Substitutions in a minibinder against the glycine cleavage system transcriptional repressor

The target was the glycine cleavage system transcriptional repressor from Gammaproteobacteria.

Target sequence: MPQYLVLTAMGSDRTGCVSELTKLASECECNILDSRMAIFGSEFTFIMLLTGDTRAINKIEMKIPQLAHSLDLITMMKRTSGHRTFDLVKHYRAEYSGIDQPGILKAMTAFFATRKIDISSLKSKIDPKTNHMSANILFALTEKISIDELEYDFLELCQQTDVQGFIIKANANLLQ

Starting binder sequence: SEAYKAKIRKLIAVVQKQMDEINAEIAARSLTGDLSEENRARKSILNKMYDYLEEFLNWLLSQL

Predicted structure:
Amino acid sequence: MPQYLVLTAMGSDRTGCVSELTKLASECECNILDSRMAIFGSEFTFIMLLTGDTRAINKIEMKIPQLAHSLDLITMMKRTSGHRTFDLVKHYRAEYSGIDQPGILKAMTAFFATRKIDISSLKSKIDPKTNHMSANILFALTEKISIDELEYDFLELCQQTDVQGFIIKANANLLQ
Amino acid sequence: SEAYKAKIRKLIAVVQKQMDEINAEIAARSLTGDLSEENRARKSILNKMYDYLEEFLNWLLSQL
């Protein structure tokens, strides 16, 4: 059963730190699914999403504190289970745009309604000079609905209605 | 301490920028029209990273 772990490392001297952290992940038989680094002056933050079996993830969790000490890093780790652990309501924004045609809004609202997804906001506009329309839909999901599956179905609907679209995260604190 | 809080504020800015970049990548990958399993798997990874960063951001905010 695959496990997921996110590691954040912070420090003031990035020389060799990324290579040591990625080397440790490989030695523990972890796979790096995503990594990101941000630099402000001489300070840096490195963030890595790892996957592996339980033994691999336990191993890197056990070894990180010693490596972090030797590299003078502050680290934070959290398991982000690959199983259904999203117990909280999560907020999203769906956007779509294209040349306006009859029935697009009906199709889009039906998409959410048939899935029993509450829409908290719907904004749309048409540029009368170009007939280009765009729309922005805010909604929330419980753990009963996979965002991955919803997004796939939404993008299929976008293709069927000849619009382009996407679904991204909305930060509830920013109401965006 | 004020030194600690100054570091926390810098981390907040870094995390917010990363969250924005993840959203931008999800949107860009969706706008290509690519419905392949590879593209779906990549966006699933990006969604997981965002969820973690959001929890981390909330923890950072609680330190101020």

All structures and binding changes here were computed, not measured, and reflect how a structure prediction model rated each variant's interface.

1. L11E/K43E was predicted to weaken binding sharply, and the variant could not be placed reliably. In the starting binder, Leu11 on helix 1 lay against target Met10, and Lys43 on helix 2 formed a salt bridge with target Glu151. The substitutions probably put one charge on a hydrophobic patch and turned an attraction into a repulsion.

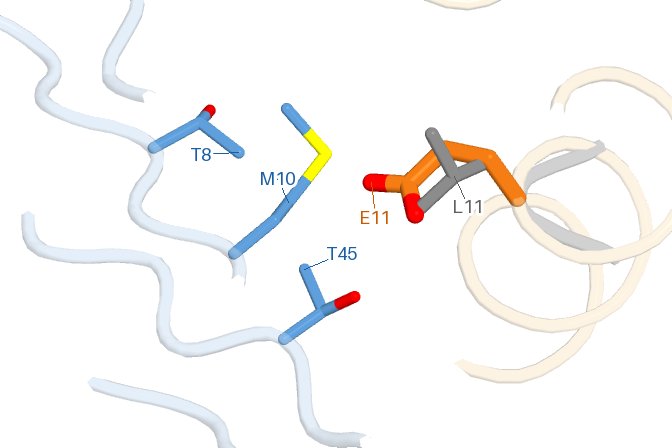
L11E overlaid on the parent's pose near target Thr8, Met10 and Thr45, with the old side chain gray, the new one orange and target residues blue. In every panel, a dashed line is a polar contact in that particular model; the text follows the consensus of the predictions, so the two can differ.

2. With R40I/E54L, predicted affinity fell steeply and no dependable pose emerged. On binder helix 2, Arg40 had rested against target Tyr152, while Glu54 only grazed the target's 170–172 loop. Hydrophobic residues may suit these partly polar surroundings poorly, though neither substitution was tested alone.

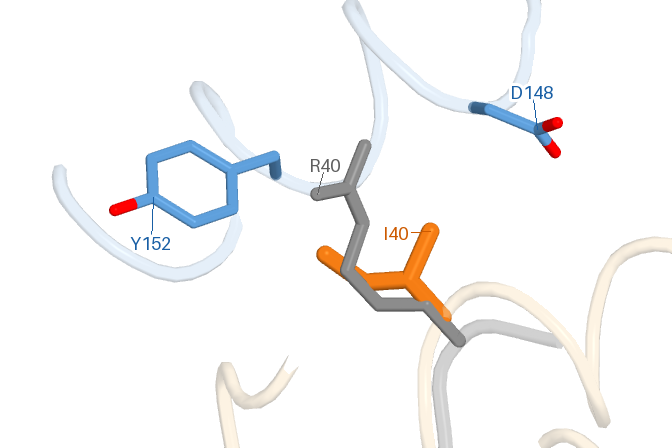
R40I beside target Asp148 and Tyr152.

3. Predicted affinity decreased with S30Y/N47Q. Tyr30, on binder helix 1, reached target Ile167 but gave up the serine's hydrogen bond to target Glu151, while Gln47 touched target Lys169 as the asparagine had. Binder Ser44 also lost its hydrogen bond to target Asp148, so the bulky ring may have unsettled its neighborhood.

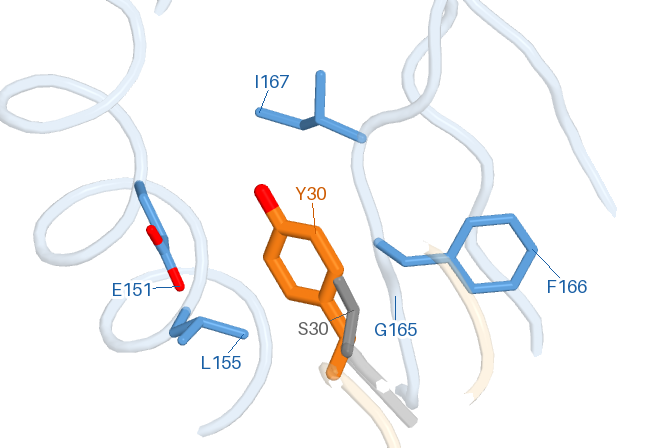
S30Y among target Glu151, Leu155, Phe166 and Ile167.

4. K48E alone was predicted to weaken binding. Lys48 on binder helix 2 had leaned on target Tyr4, whereas the glutamate merely brushed target Thr80 and Gly82. Binder Arg40 gained a salt bridge to target Asp148, but Ser44 lost its hydrogen bond there. The shorter, acidic side chain apparently fitted this pose less well.

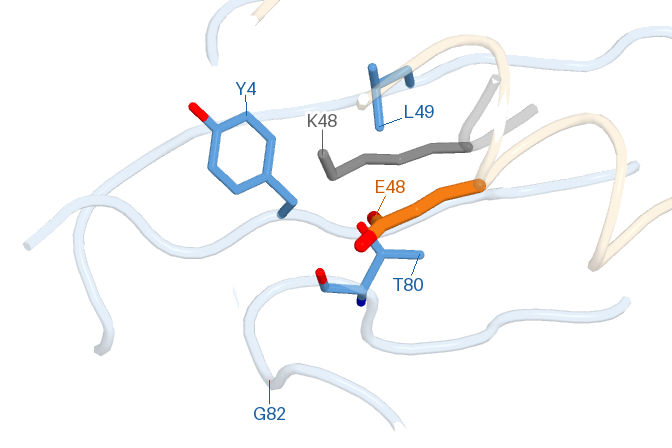
K48E near target Tyr4, Thr80 and Gly82.

5. N47E/K48S/Y50D brought a large decrease in predicted affinity, leaving the pose uncertain. Binder Asn47 and Tyr50 had both contacted target Lys169, and Lys48 had contacted target Tyr4. Acids might seem good partners for Lys169, but Glu47 would also lie near target Asp148, and Asp50 would remove an aromatic packing surface.

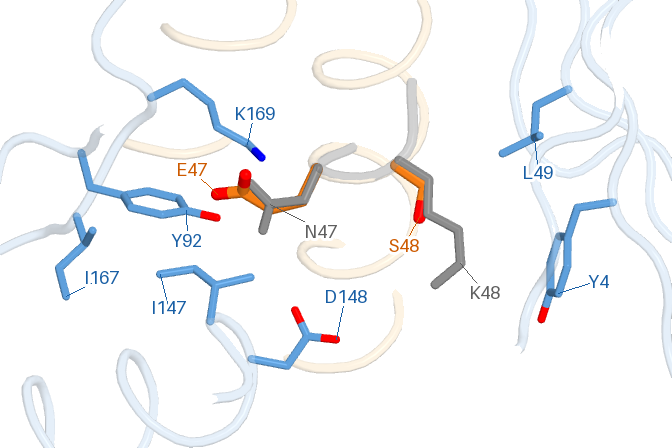
N47E and K48S overlaid on the parent's pose, with target Tyr4, Asp148 and Lys169.

6. S30F/D51T was predicted to weaken binding greatly, and gave no trustworthy complex. Binder Ser30 had sat against target Glu151, Leu155 and Phe166, where a ring could be crowded. On helix 2, Asp51 had bridged target Lys90 and Lys169, which neutral threonine cannot do. Either substitution could have been responsible.

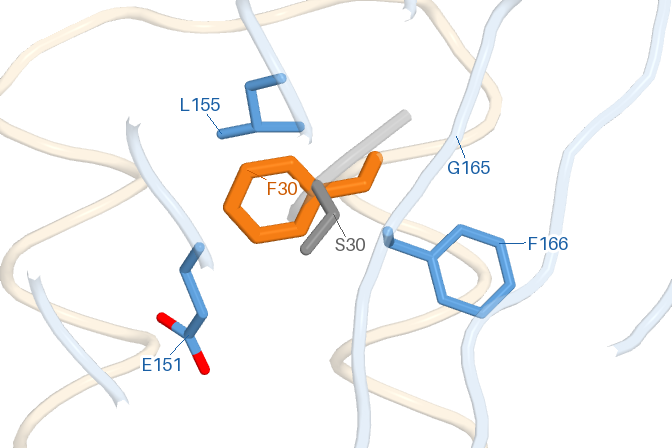
S30F beside target Glu151, Leu155 and Phe166.

7. For L11F/S30A/R40A, predicted affinity decreased. Binder Phe11 extended beyond target Met10 to Gly11, Glu43 and Ile74. However, Ala30 could not hydrogen-bond to target Glu151, and Ala40 no longer reached target Tyr152. Those losses may have outweighed any benefit from the larger side chain at position 11.

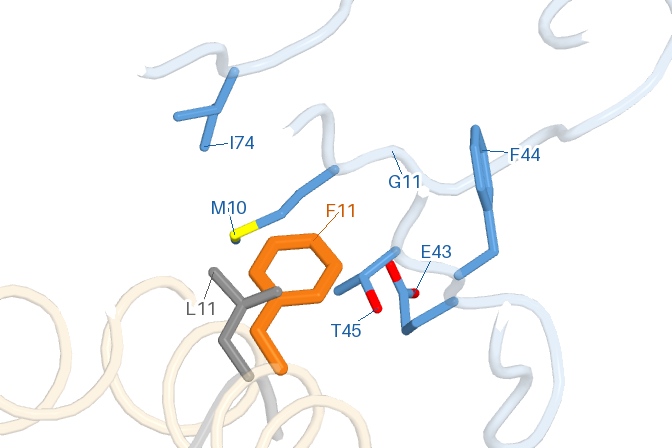
L11F with target Met10, Gly11, Glu43 and Ile74.

8. E55L left predicted affinity essentially unchanged, and the parent sequence was retained. Glu55 on binder helix 2 had formed a salt bridge with target Lys78, which the leucine scarcely touched. That ion pair evidently contributed little, as is common for exposed ones.

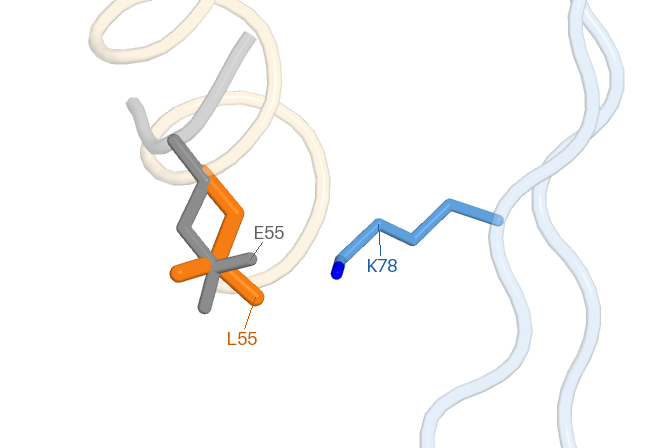
E55L next to target Lys78.

9. N47R increased predicted affinity and became the parent sequence. The binder's asparagine had simply touched target Lys169, but the arginine lay against target Ile147 and formed salt bridges with Asp148 and Glu151. A long, positive side chain appeared well matched to this acidic helix face, even though binder Ser30 lost its hydrogen bond to Glu151.

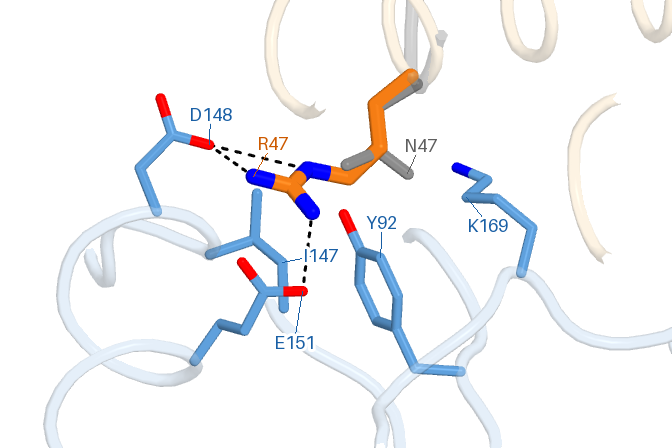
N47R with target Ile147, Asp148, Glu151 and Lys169.

10. M49F/Y50W was predicted to strengthen binding, and both substitutions were carried forward. On binder helix 2, Phe49 kept the methionine's contacts with target strand residues Asp34, Ile47 and Leu49, and added Arg36. Trp50 spread from target Lys169 onto Ala170 and Asn171. The broader rings plausibly buried more surface, but their contributions could not be separated.

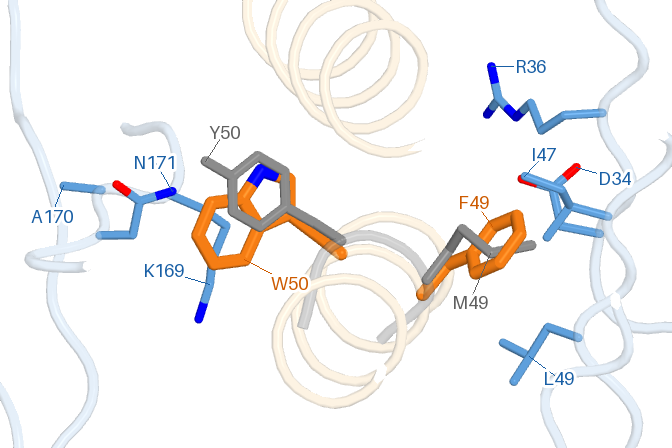
M49F and Y50W with target Asp34, Arg36, Ile47, Leu49 and residues 169–171.

11. Predicted affinity dropped markedly with K10A/L53V, and the binder found no convincing position. Its Lys10 had only skimmed target Phe40 and Glu43, and its Leu53 target Val6 and Ile47. Such light contacts do not explain the result. Valine's poorer fit in helices is one possibility.

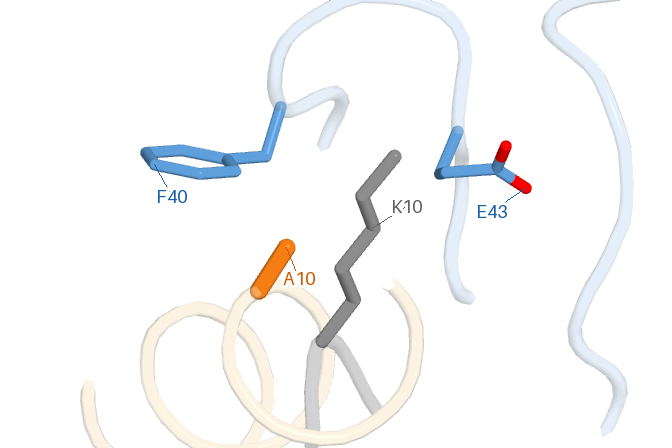
K10A near target Phe40 and Glu43.

12. L31K/R47K was predicted to weaken binding. Binder Lys47 preserved the arginine's packing and both salt bridges. At the end of helix 1, Leu31 had covered target Gln164, Gly165 and Phe166, but Lys31 retained only Phe166. Lost hydrophobic coverage seemed the likelier cause, although lysine might also be an imperfect substitute at 47.

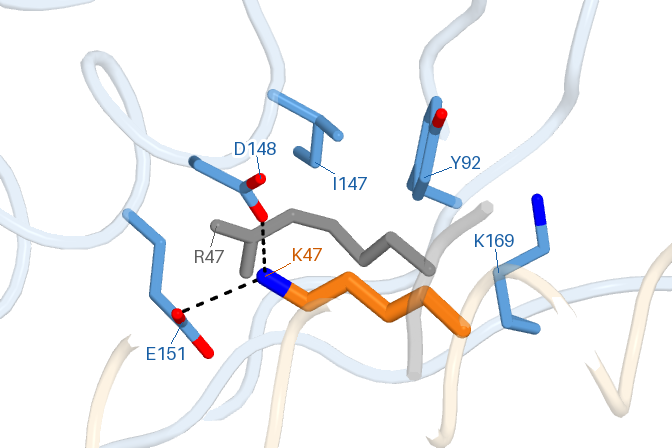
R47K with target Ile147, Asp148, Glu151 and Lys169.

13. With Q18K/I45E/E55L, predicted affinity increased, and this variant became the parent sequence. The pose shifted: binder residue 18 moved from target Arg36 to Phe40, residue 45 left target Leu33, and Leu55 settled onto target Val6, Met76 and Lys78. Binder Leu11 also gained target Glu43 and Ile74. Since E55L alone had been neutral, the gain probably depended on one or both accompanying substitutions and the new seating.

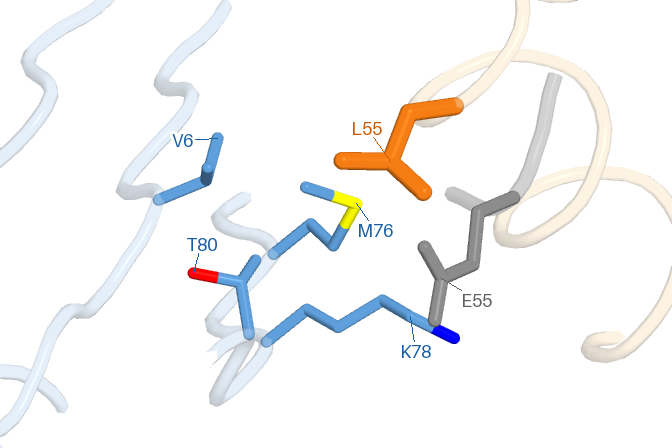
E55L with target Val6, Met76, Lys78 and Thr80.

14. N23E/S30Q/W59L was predicted to weaken binding severely, with no reliable placement. Binder Asn23 had hydrogen-bonded to the backbone of target Lys169, Ser30 had nestled against target Leu155 and Phe166, and Trp59 had covered target Ile74, Thr75 and Met76. Three contact points were altered together, so the loss could not be assigned to one.

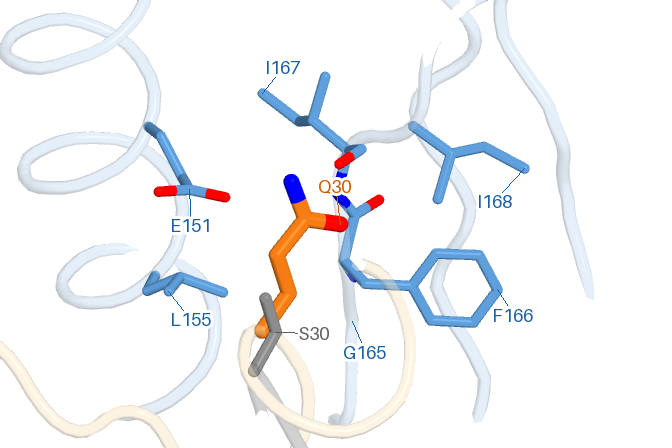
S30Q overlaid on the parent's pose near target Glu151, Leu155 and Phe166.

15. K17L/A24D/K48Q made no appreciable difference to predicted affinity and was not kept. Binder positions 17 and 24, on helix 1, had no lasting target contact before or after. Lys48 had none in this pose either, and Gln48 added hydrogen bonds to target Arg36 and Arg84 without evident benefit.

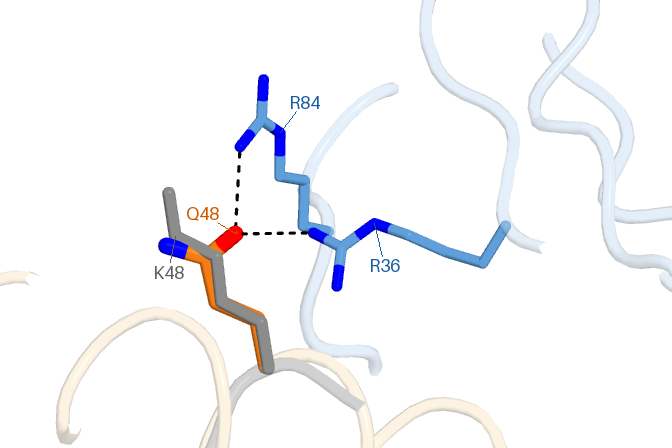
K48Q with target Arg36 and Arg84.

16. A large decrease in predicted affinity followed K43E/D51S. Binder Glu43 now faced target Glu151 with like charge, in place of a salt bridge. Ser51 hydrogen-bonded to target Lys169 and touched Phe86, but lost the aspartate's salt bridges to Lys90 and Lys169. Charge pairing was disrupted at two sites, and both probably mattered.

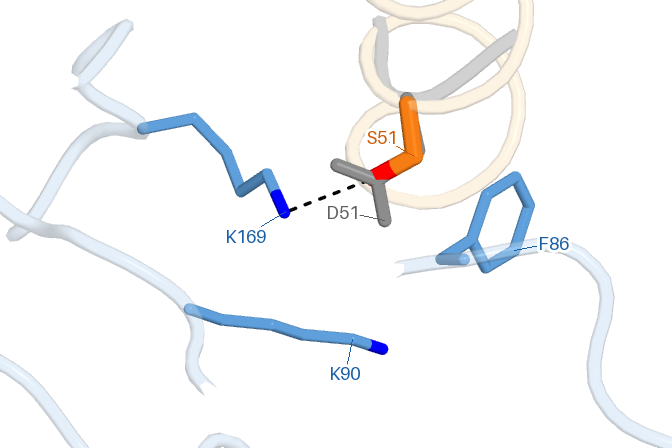
D51S with target Phe86, Lys90 and Lys169.

17. K17L/K43I was predicted to weaken binding, so the parent sequence stood. Binder Leu17 again made no lasting contact, while Ile43 hardly reached target Glu151 and could not pair with its charge. Because K17L had been part of a neutral variant in round 15, losing Lys43 was the more probable cause.

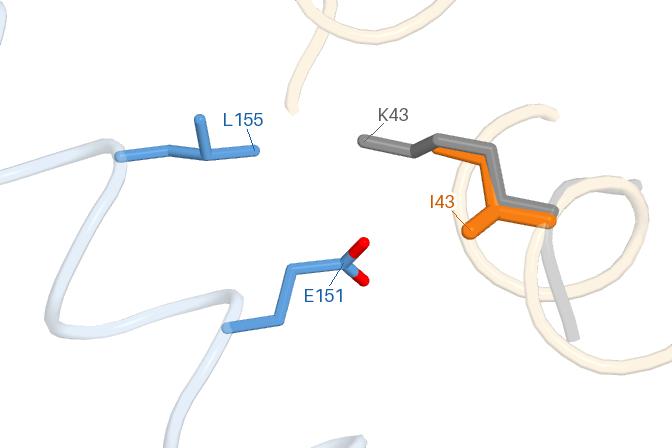
K43I near target Glu151 and Leu155.

18. R47N/F49M, restoring two starting residues, decreased predicted affinity substantially. Binder Asn47 kept only target Lys169, losing Ile147 and the salt bridges to Asp148 and Glu151. Phe49 had lain on target Ala38, Phe40 and Ile47 in the shifted pose, whereas Met49 found no stable partner. Binder Leu11 also lost contacts with target Met10, Glu43 and Ile74, suggesting a wider loosening.

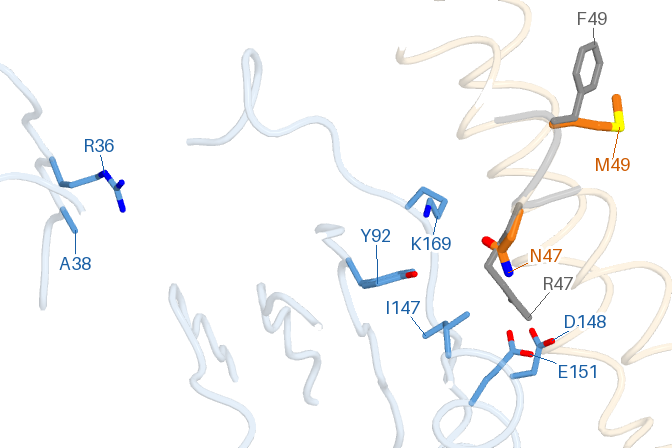
R47N and F49M with target Arg36, Ala38, Ile147, Asp148, Glu151 and Lys169.

The best design came from round 13 and carried Q18K/I45E/N47R/M49F/Y50W/E55L. Its interface was modelled with confidence, and its predicted affinity was far above that of the starting binder.

Final binder sequence: SEAYKAKIRKLIAVVQKKMDEINAEIAARSLTGDLSEENRARKSELRKFWDYLELFLNWLLSQL

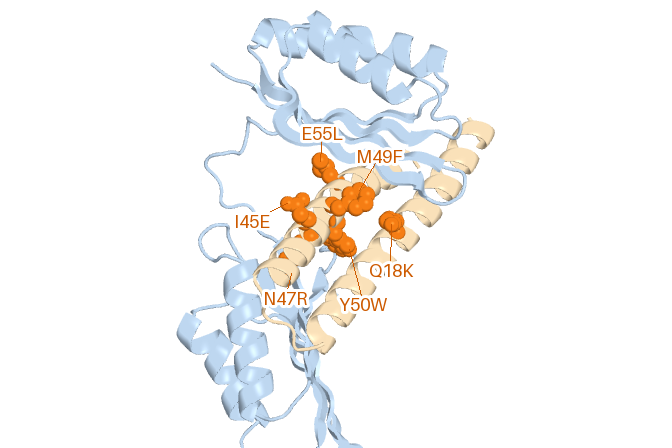
The whole final complex, with the target pale blue, the binder pale orange and side chains that differ from the start as orange spheres.

The predictions favored a binder that matched two charged sites. Arg47, the clearest individual gain, and Lys43 supplied positive charge to target Asp148 and Glu151, while Asp51 supplied negative charge to target Lys90 and Lys169.

They also favored broad hydrophobic coverage, though this evidence came from combined substitutions. Binder Phe49 lay over target Ala38, Phe40 and Ile47, and Trp50 along target residues 169–171. Binder Leu11, Leu55, Phe56 and Trp59 covered the surface around target Met10, Ile74 and Met76. Near target Phe166 and Lys169, the preferred arrangement kept leucine at binder position 31, a small serine at 30 and a hydrogen-bonding asparagine at 23.

Variants fared worse in the predictions when they carried acids at binder positions 11, 43, 47 or 48, neutral residues at 43 or 51, bulky residues at 30, or shorter side chains at 10, 40, 53 or 59. Most of these changes came in groups, so they are cautions rather than individual rules.